# A nanobody against a Catellatospora XRE family regulator

Our target was an XRE family transcriptional regulator from Catellatospora, possibly just one domain of it: MPSRQMPHFAERYNRLVEAIRPGGVRQTDELVARAVEVSAQYIGMLRTGKRANPSHGLLRRIAAHFGVDVAYFLDPARAAAIDGELELLGALRDARVRRVAYRLTGLSPASLDLAAEVVERLRALEGLYDDQ

Our starting nanobody, numbered sequentially along the chain, was this: QVQLVESGGGLVQAGGSLRLSCAASGRTDSIYSMGWFRQAPGKEREFVAVVFLSDGFTDYAHSVKGRFTISRDNAKNTVYLQMNSLKPEDTAVYYCAVDLDDDDDTPDHYWGQGTQVTVSS

Computed backbone of the complex, before any changes:
Amino acid sequence: MPSRQMPHFAERYNRLVEAIRPGGVRQTDELVARAVEVSAQYIGMLRTGKRANPSHGLLRRIAAHFGVDVAYFLDPARAAAIDGELELLGALRDARVRRVAYRLTGLSPASLDLAAEVVERLRALEGLYDDQ
Amino acid sequence: QVQLVESGGGLVQAGGSLRLSCAASGRTDSIYSMGWFRQAPGKEREFVAVVFLSDGFTDYAHSVKGRFTISRDNAKNTVYLQMNSLKPEDTAVYYCAVDLDDDDDTPDHYWGQGTQVTVSS
Repeated sequence: MPSRQMPHFAERYNRLVEAIRPGGVRQTDELVARAVEVSAQYIGMLRTGKRANPSHGLLRRIAAHFGVDVAYFLDPARAAAIDGELELLGALRDARVRRVAYRLTGLSPASLDLAAEVVERLRALEGLYDDQ
Repeated sequence: QVQLVESGGGLVQAGGSLRLSCAASGRTDSIYSMGWFRQAPGKEREFVAVVFLSDGFTDYAHSVKGRFTISRDNAKNTVYLQMNSLKPEDTAVYYCAVDLDDDDDTPDHYWGQGTQVTVSS
């Protein structure tokens, strides 16, 4: 039987490293390797795609280290949902973005729609064109 | 589900050699990798060496490259760590570790009881 391959592992792993920084510390290969009890070189090989066959036990330990469901690595639909949450977490690292988000709570649906329109216009003026 | 029996530790002078053994029994058909970690007093457990059973790939901690060699005997489900040119900083309890590759809820990362290696100057 061929070894199980996880061709999207590197992409998903790198998204976790970018979005989630326990203690505000960059998640280096050495730091993660100590937490999940493997070599730093092996973490680097998985991170760069030189190997794509992590064991299920390793996947669970990585998921636990970052505080995500192991389904992030195993289920494409769950991965897509979690990727959206990771993008939001990254955006909320800016305290000014967080402050605006807090000020939106409690607004009516109509007011939230208007606020969204204003934000889209500001983004367009700054050249920030994203899919909706 | 997997039992690990370590042997080969002991007291040795700096510059000497030891060979550690770890025999696996039980559900060995799911073993993905076998390797060694070590823990010195007051320090965190650290990686030493690993071999992947599917393709024989080996990897070593930087501190032991060129001095230690991991090997295995498939017929006996046994892994060995040949430790040459030993230094006092190699003094630690050495643990055999096994990773399994299956979907069960059972533990998938197993540890031996450890064997003491002491390197005197």

Every structure and binding outcome here was predicted by computer, and none was measured.

## F52Y

Following F52Y, the binder was predicted to hold the target more tightly. Its Phe52, in CDR2, had rested against the target's Tyr42, and tyrosine did the same while adding a hydroxyl. The new hydrogen bond appeared elsewhere, between the backbone of the binder's Asp102 and the target's Arg60, so the local contacts did not explain the gain. We carried Tyr52 forward.

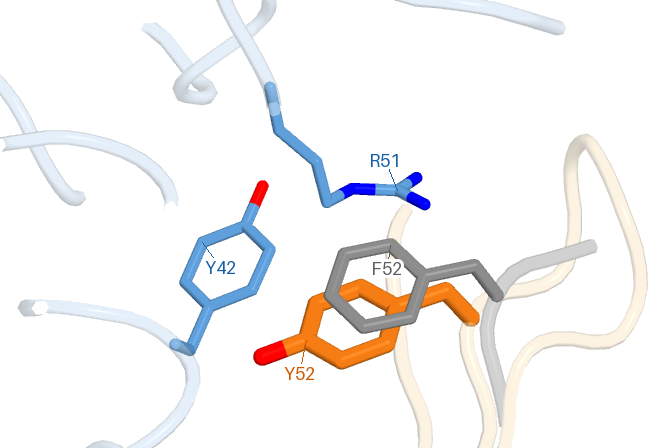
F52Y is shown with the target's Tyr42 and Arg51, the old side chain in gray, the new one in orange and target residues in blue. Dashes in these pictures mark polar contacts in a single prediction; the text counts only contacts that most of the models share.

## F57E and H109K

With F57E and H109K together, the predicted interaction suffered badly, and the model could no longer place the binder with confidence. In CDR2, Phe57 had lain against the target's Met45. In CDR3, His109 had hydrogen-bonded to the target's Glu37 and touched its Arg61. A charged glutamate would be a poor partner for methionine, but we could not separate the two changes. Neither was kept.

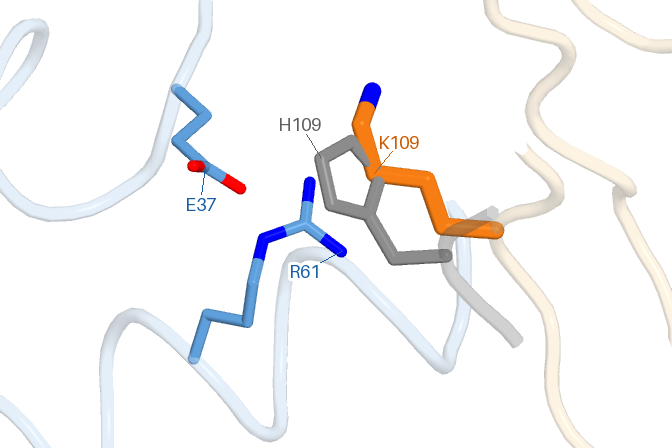
H109K is shown with the target's Glu37 and Arg61.

## S54W and H109W

S54W with H109W greatly weakened predicted binding, leaving no reliable docking position. The binder's Ser54, in CDR2, had only grazed the target's Asn53, while its His109 had sat against the target's Glu37 and Arg61. Tryptophan is the largest side chain, and either site may have lacked room for it. We stayed with the F52Y design.

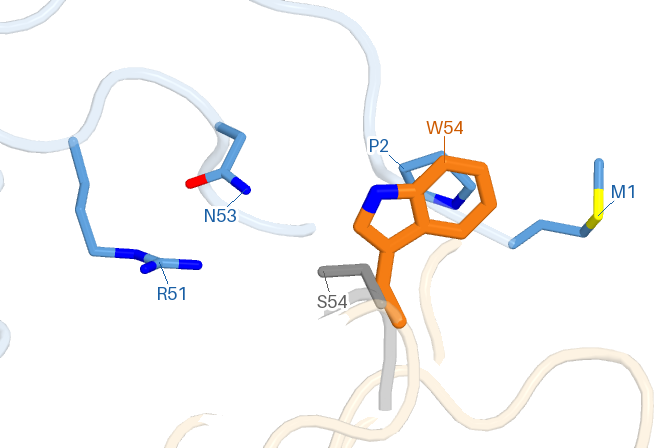
S54W, laid onto the earlier design's pose, is shown with the target's Arg51 and Asn53.

## D103N

Per the model, D103N probably left recognition of the target intact. This CDR3 residue leaned on the target's His56 both as aspartate and as asparagine, although the binder's His109 lost its hydrogen bond to the target's Glu37. The two side chains have nearly the same shape, so the result suggested that the negative charge was dispensable here. With nothing gained, Asp103 stayed.

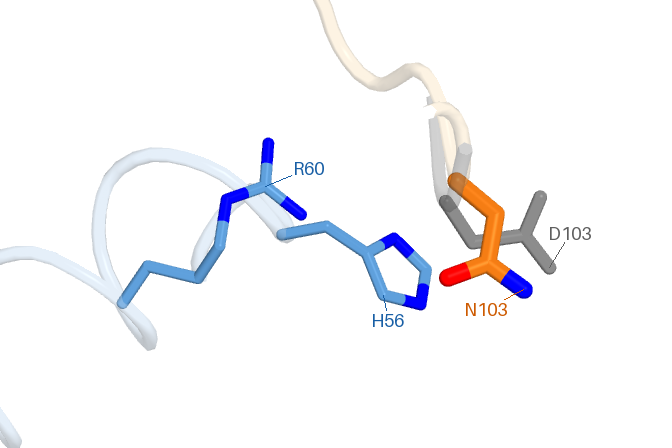
D103N is shown with the target's His56 and Arg60.

## Y32L

Under the Y32L variant, the modelled interaction was disfavoured. The binder's Tyr32, in CDR1, had touched the target's Ser3 and Ser55 and hydrogen-bonded to its Tyr42 and the backbone of its Asn53. Leucine kept only the Ser55 contact.

Now look beyond the changed residue. The binder's Asp101 lost its hold on the target's Ser55 and His56, while its Phe57 and Asp59 picked up contacts with the target's Gln41 and Ser39. Perhaps a greasy side chain suited this polar patch poorly. We set it aside.

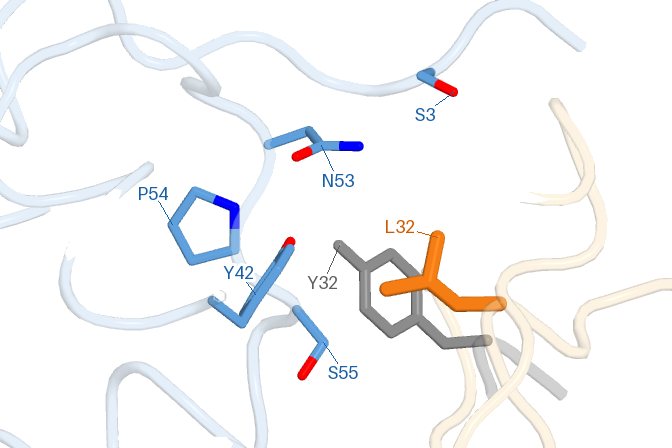
Y32L is shown with the target's Ser3, Tyr42, Asn53 and Ser55.

## Y32R

The binder was next altered by Y32R, and its predicted grip loosened. Arginine still hydrogen-bonded to the target's Tyr42 and Asn53 and still touched Ser55, so those bonds were evidently not enough. In CDR3, the binder's Asp99 lost its salt bridge to the target's Arg61, and its Asp101 again lost contact with the target's Ser55 and the His56 backbone. A positive charge may have disturbed this acidic loop. Tyr32 remained.

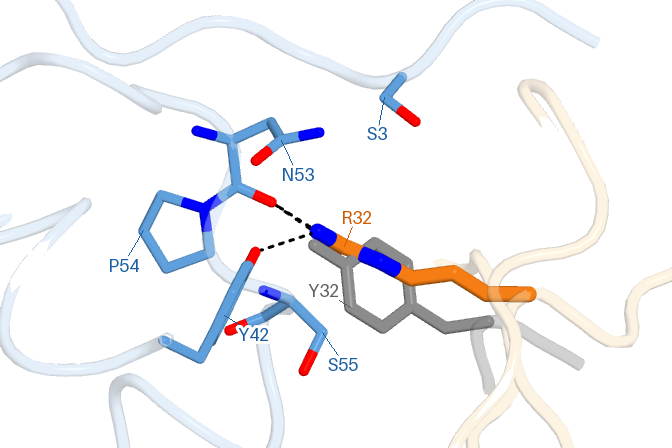
Y32R is shown with the target's Ser3, Tyr42, Asn53 and Ser55.

## Y52L

Following Y52L, the binder was expected to bind less tightly. Leucine in CDR2 still reached the target's Tyr42, but the binder's Asp103 came away from the target's His56. A branched aliphatic side chain plausibly made a poorer partner for Tyr42 than another tyrosine did. The best design so far still carried F52Y alone.

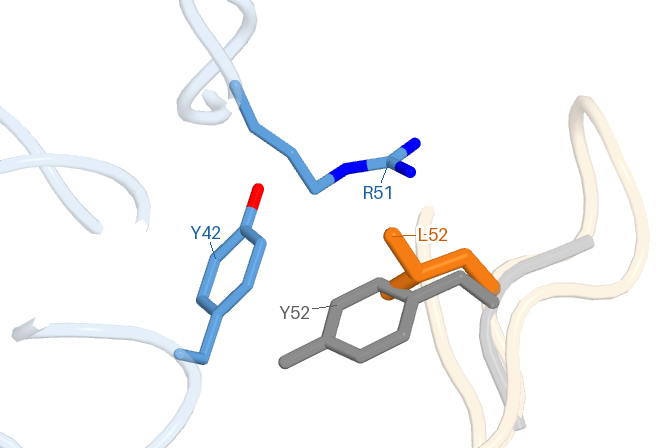
Y52L is shown with the target's Tyr42 and Arg51.

## Y32D and D103Q

With Y32D and D103Q together, the predicted interaction benefited. The binder's Asp32 gave up all of the tyrosine's contacts except the one with the target's Ser55. Its Gln103 stayed against the target's His56 and added a hydrogen bond from its backbone to the target's Arg60. The binder's Leu100 also formed a backbone-to-backbone hydrogen bond with the target's Gly57.

So the tyrosine's hydrogen bonds were not essential. A small acid may have suited this arginine-rich face, or CDR3 may have settled better, but neither change could be credited alone. Both went forward.

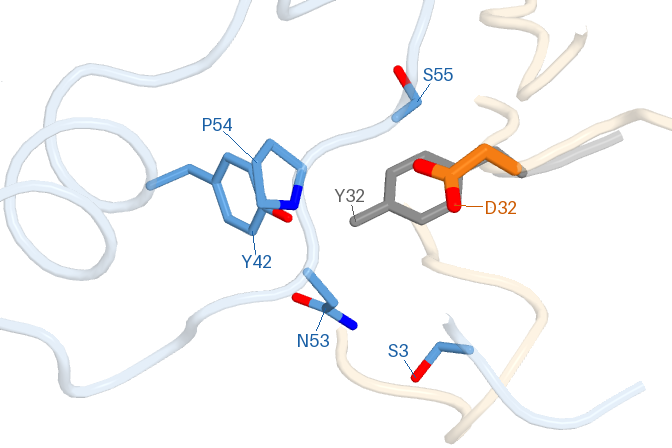
Y32D is shown with the target's Ser3, Tyr42, Asn53 and Ser55.

## D108Y

D108Y sharply weakened predicted binding, and no trustworthy complex emerged. The binder's Asp108, in CDR3, had sat against the target's Gly57 and formed salt bridges with its Arg60 and Arg61. Tyrosine removed the charge and put a large ring where a short side chain had approached the helix closely. Either could account for the loss, and we kept Asp108.

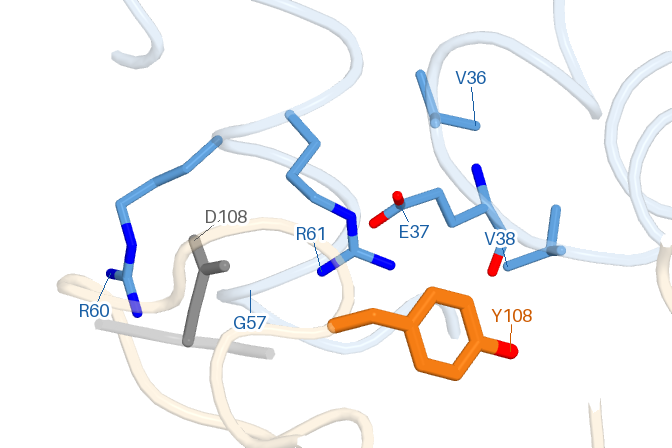
D108Y, laid onto the earlier design's pose, is shown with the target's Gly57, Arg60 and Arg61.

## F57Y and D99Y

Per the model, F57Y with D99Y severely impaired recognition, leaving the binder's placement uncertain. Its Phe57 had nestled against the target's Met45 and Arg51. Its Asp99, in CDR3, had hydrogen-bonded to the target's Ser55 and paired with Arg61. Trading that salt bridge for a bulky ring seemed more drastic than adding a hydroxyl at position 57, though this variant could not settle the matter. Both changes were dropped.

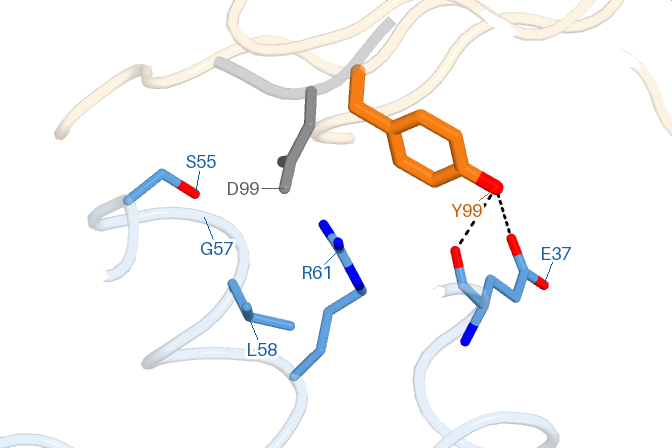
D99Y is shown with the target's Ser55, Gly57 and Arg61.

## Y52F

Under the Y52F variant, the computed interaction was disfavoured. This restored the original CDR2 residue in the newer design, and either ring met the target's Tyr42. The contacts again offered no explanation, but the model had now preferred tyrosine in two backgrounds, which pointed to some value in the hydroxyl. Tyr52 stayed.

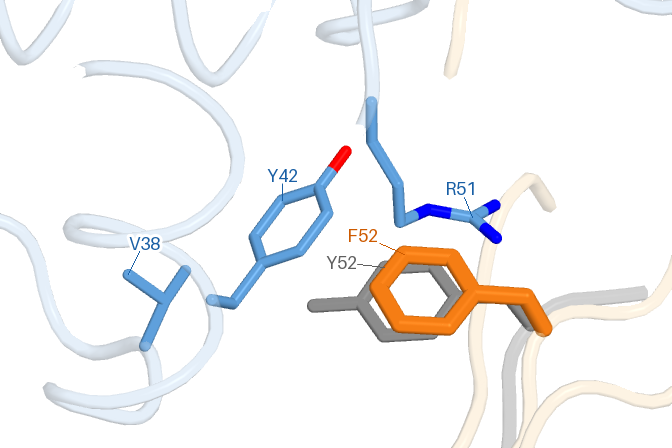
Y52F is shown with the target's Val38, Tyr42 and Arg51.

## Y52F and H109F

The binder was then altered by Y52F and H109F, and its predicted grip loosened so much that no dependable pose remained. Y52F alone had cost less, which suggested that H109F added to the damage. Phenylalanine's side chain could not reproduce the histidine's hydrogen bond to the target's Glu37, and it put a nonpolar ring between that acid and Arg61. We kept neither change.

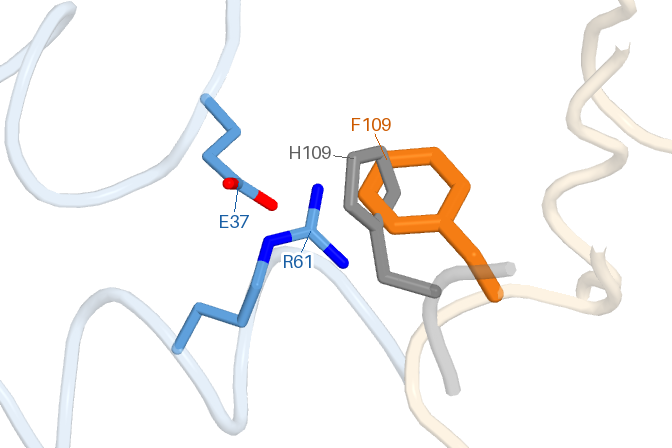
H109F is shown with the target's Glu37 and Arg61.

## H109R

Following H109R, the binder was predicted to bind more tightly. Histidine had hydrogen-bonded to the target's Glu37, whereas arginine bonded to that residue's backbone and stayed against the target's Arg61, despite their like charges. Next door, the binder's Asp108 gained close contact and a backbone hydrogen bond with Arg61. Its Asp99 lost a hydrogen bond to the target's Ser55, and its Leu100 and Asp101 let go of the target's Gly57 and Ser55, respectively.

Arginine's reach and hydrogen-bond donors may have outweighed those losses, with Asp108 perhaps softening the repulsion. This became the best design so far.

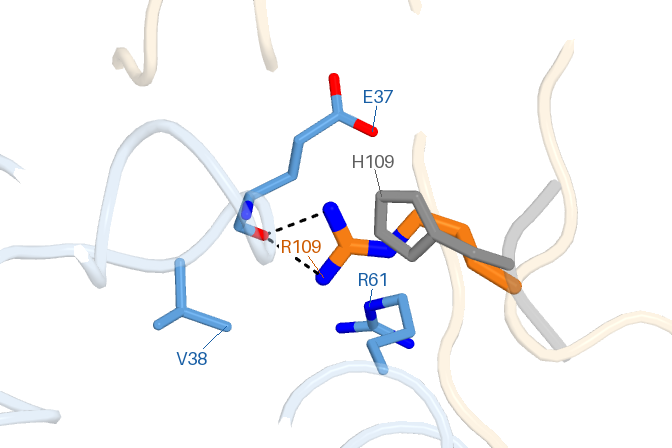
H109R is shown with the target's Glu37, Val38 and Arg61.

## D55W and R109Y

With D55W and R109Y, the predicted interaction suffered heavily, and the model found no convincing fit. The binder's Asp55, in CDR2, had formed a salt bridge with the target's Arg51, and its Arg109 had bonded to the backbone of the target's Glu37. Both charged residues gave way to bulky rings, so either change could have been responsible. Neither survived.

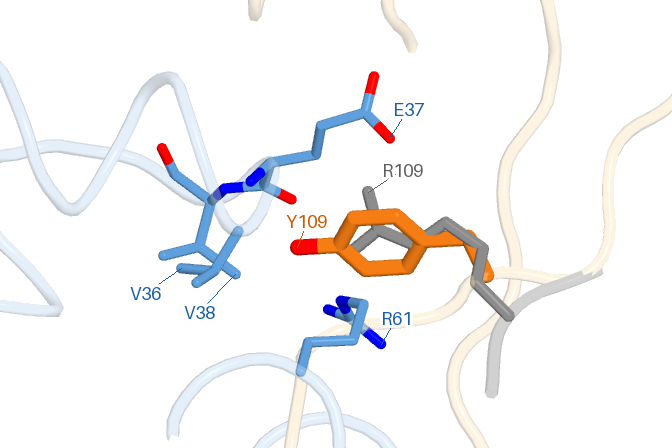
R109Y, laid onto the earlier design's pose, is shown with the target's Glu37, Val38 and Arg61.

## D59E

D59E weakened predicted binding. The binder's Asp59, in CDR2, had hydrogen-bonded to the target's Ser39 while touching Gln41. Glutamate kept the Gln41 contact but moved its hydrogen bond there too. The charge was the same, so the extra methylene had probably carried the carboxylate past the better partner. We retained Asp59.

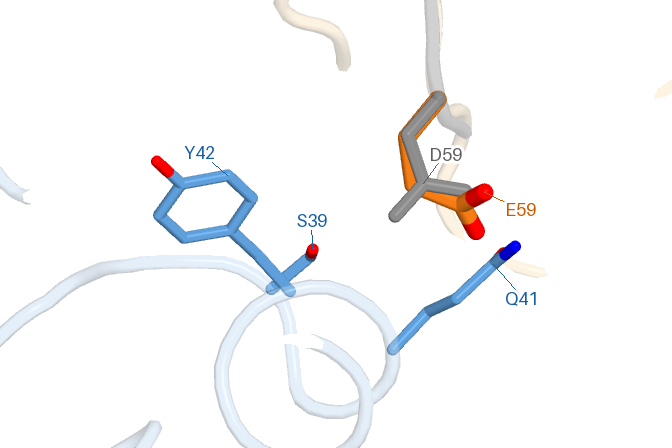
D59E is shown with the target's Ser39, Gln41 and Tyr42.

## D108E

Per the model, D108E probably impaired recognition. Glutamate still touched the target's Arg60 and Arg61, but it lost the Gly57 contact, the salt bridge to Arg60 and the backbone hydrogen bond to Arg61. The binder's Arg109 also slipped off Arg61, while its Phe47 gained contact with the target's Val38. Taken with D108Y, this suggested that the site needed a short side chain as well as a negative one. Asp108 stayed.

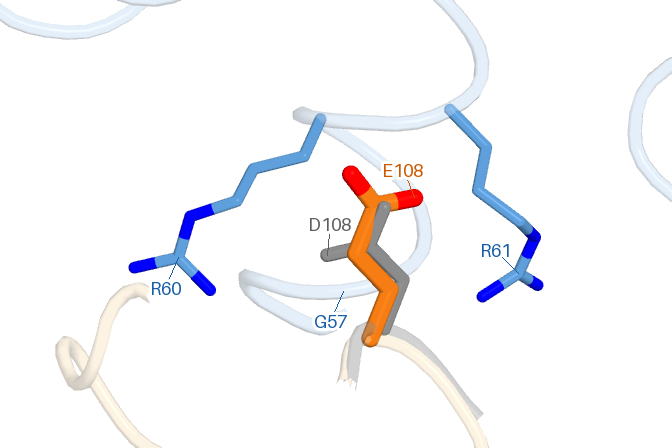
D108E is shown with the target's Gly57, Arg60 and Arg61.

## The final design and what the target asked of it

The best design overall carried Y32D, F52Y, D103Q and H109R. It had a confidently modelled interface and was predicted to bind far better than the starting nanobody.

Here is its sequence: QVQLVESGGGLVQAGGSLRLSCAASGRTDSIDSMGWFRQAPGKEREFVAVVYLSDGFTDYAHSVKGRFTISRDNAKNTVYLQMNSLKPEDTAVYYCAVDLDDQDDTPDRYWGQGTQVTVSS

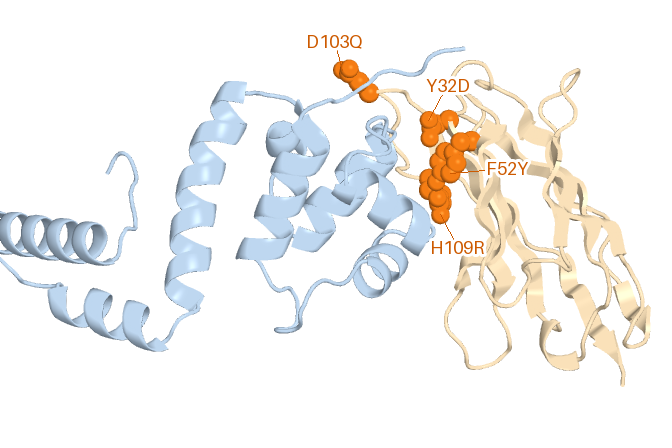
The whole final complex is shown with the target in pale blue, the binder in pale orange and the side chains that differ from the start as orange spheres.

So what did the predictions favour? First, they favoured short acids on the binder: Asp108 and Asp99 at the target's Arg60 and Arg61, Asp55 at its Arg51, and Asp59 at its Ser39. The evidence was clearest at positions 108 and 59, where even glutamate fared worse.

Second, they favoured aromatic contacts in CDR2, with Tyr52 against the target's Tyr42. Phe57 lay against the target's Met45, though it was never changed alone.

Third, they favoured the binder's Arg109 reaching the backbone of the target's Glu37, a residue also met by the framework's Phe37, Arg45 and Trp111. The binder's Asp32 and Gln103, beside the target's Ser55 and His56, were favoured as a pair.

The predictions argued against leucine or arginine at binder position 32, and against leucine or phenylalanine at 52. Above all, they argued against swapping polar interface residues for large rings: every variant that did so lost its predicted fit, although only D108Y tested such a swap by itself.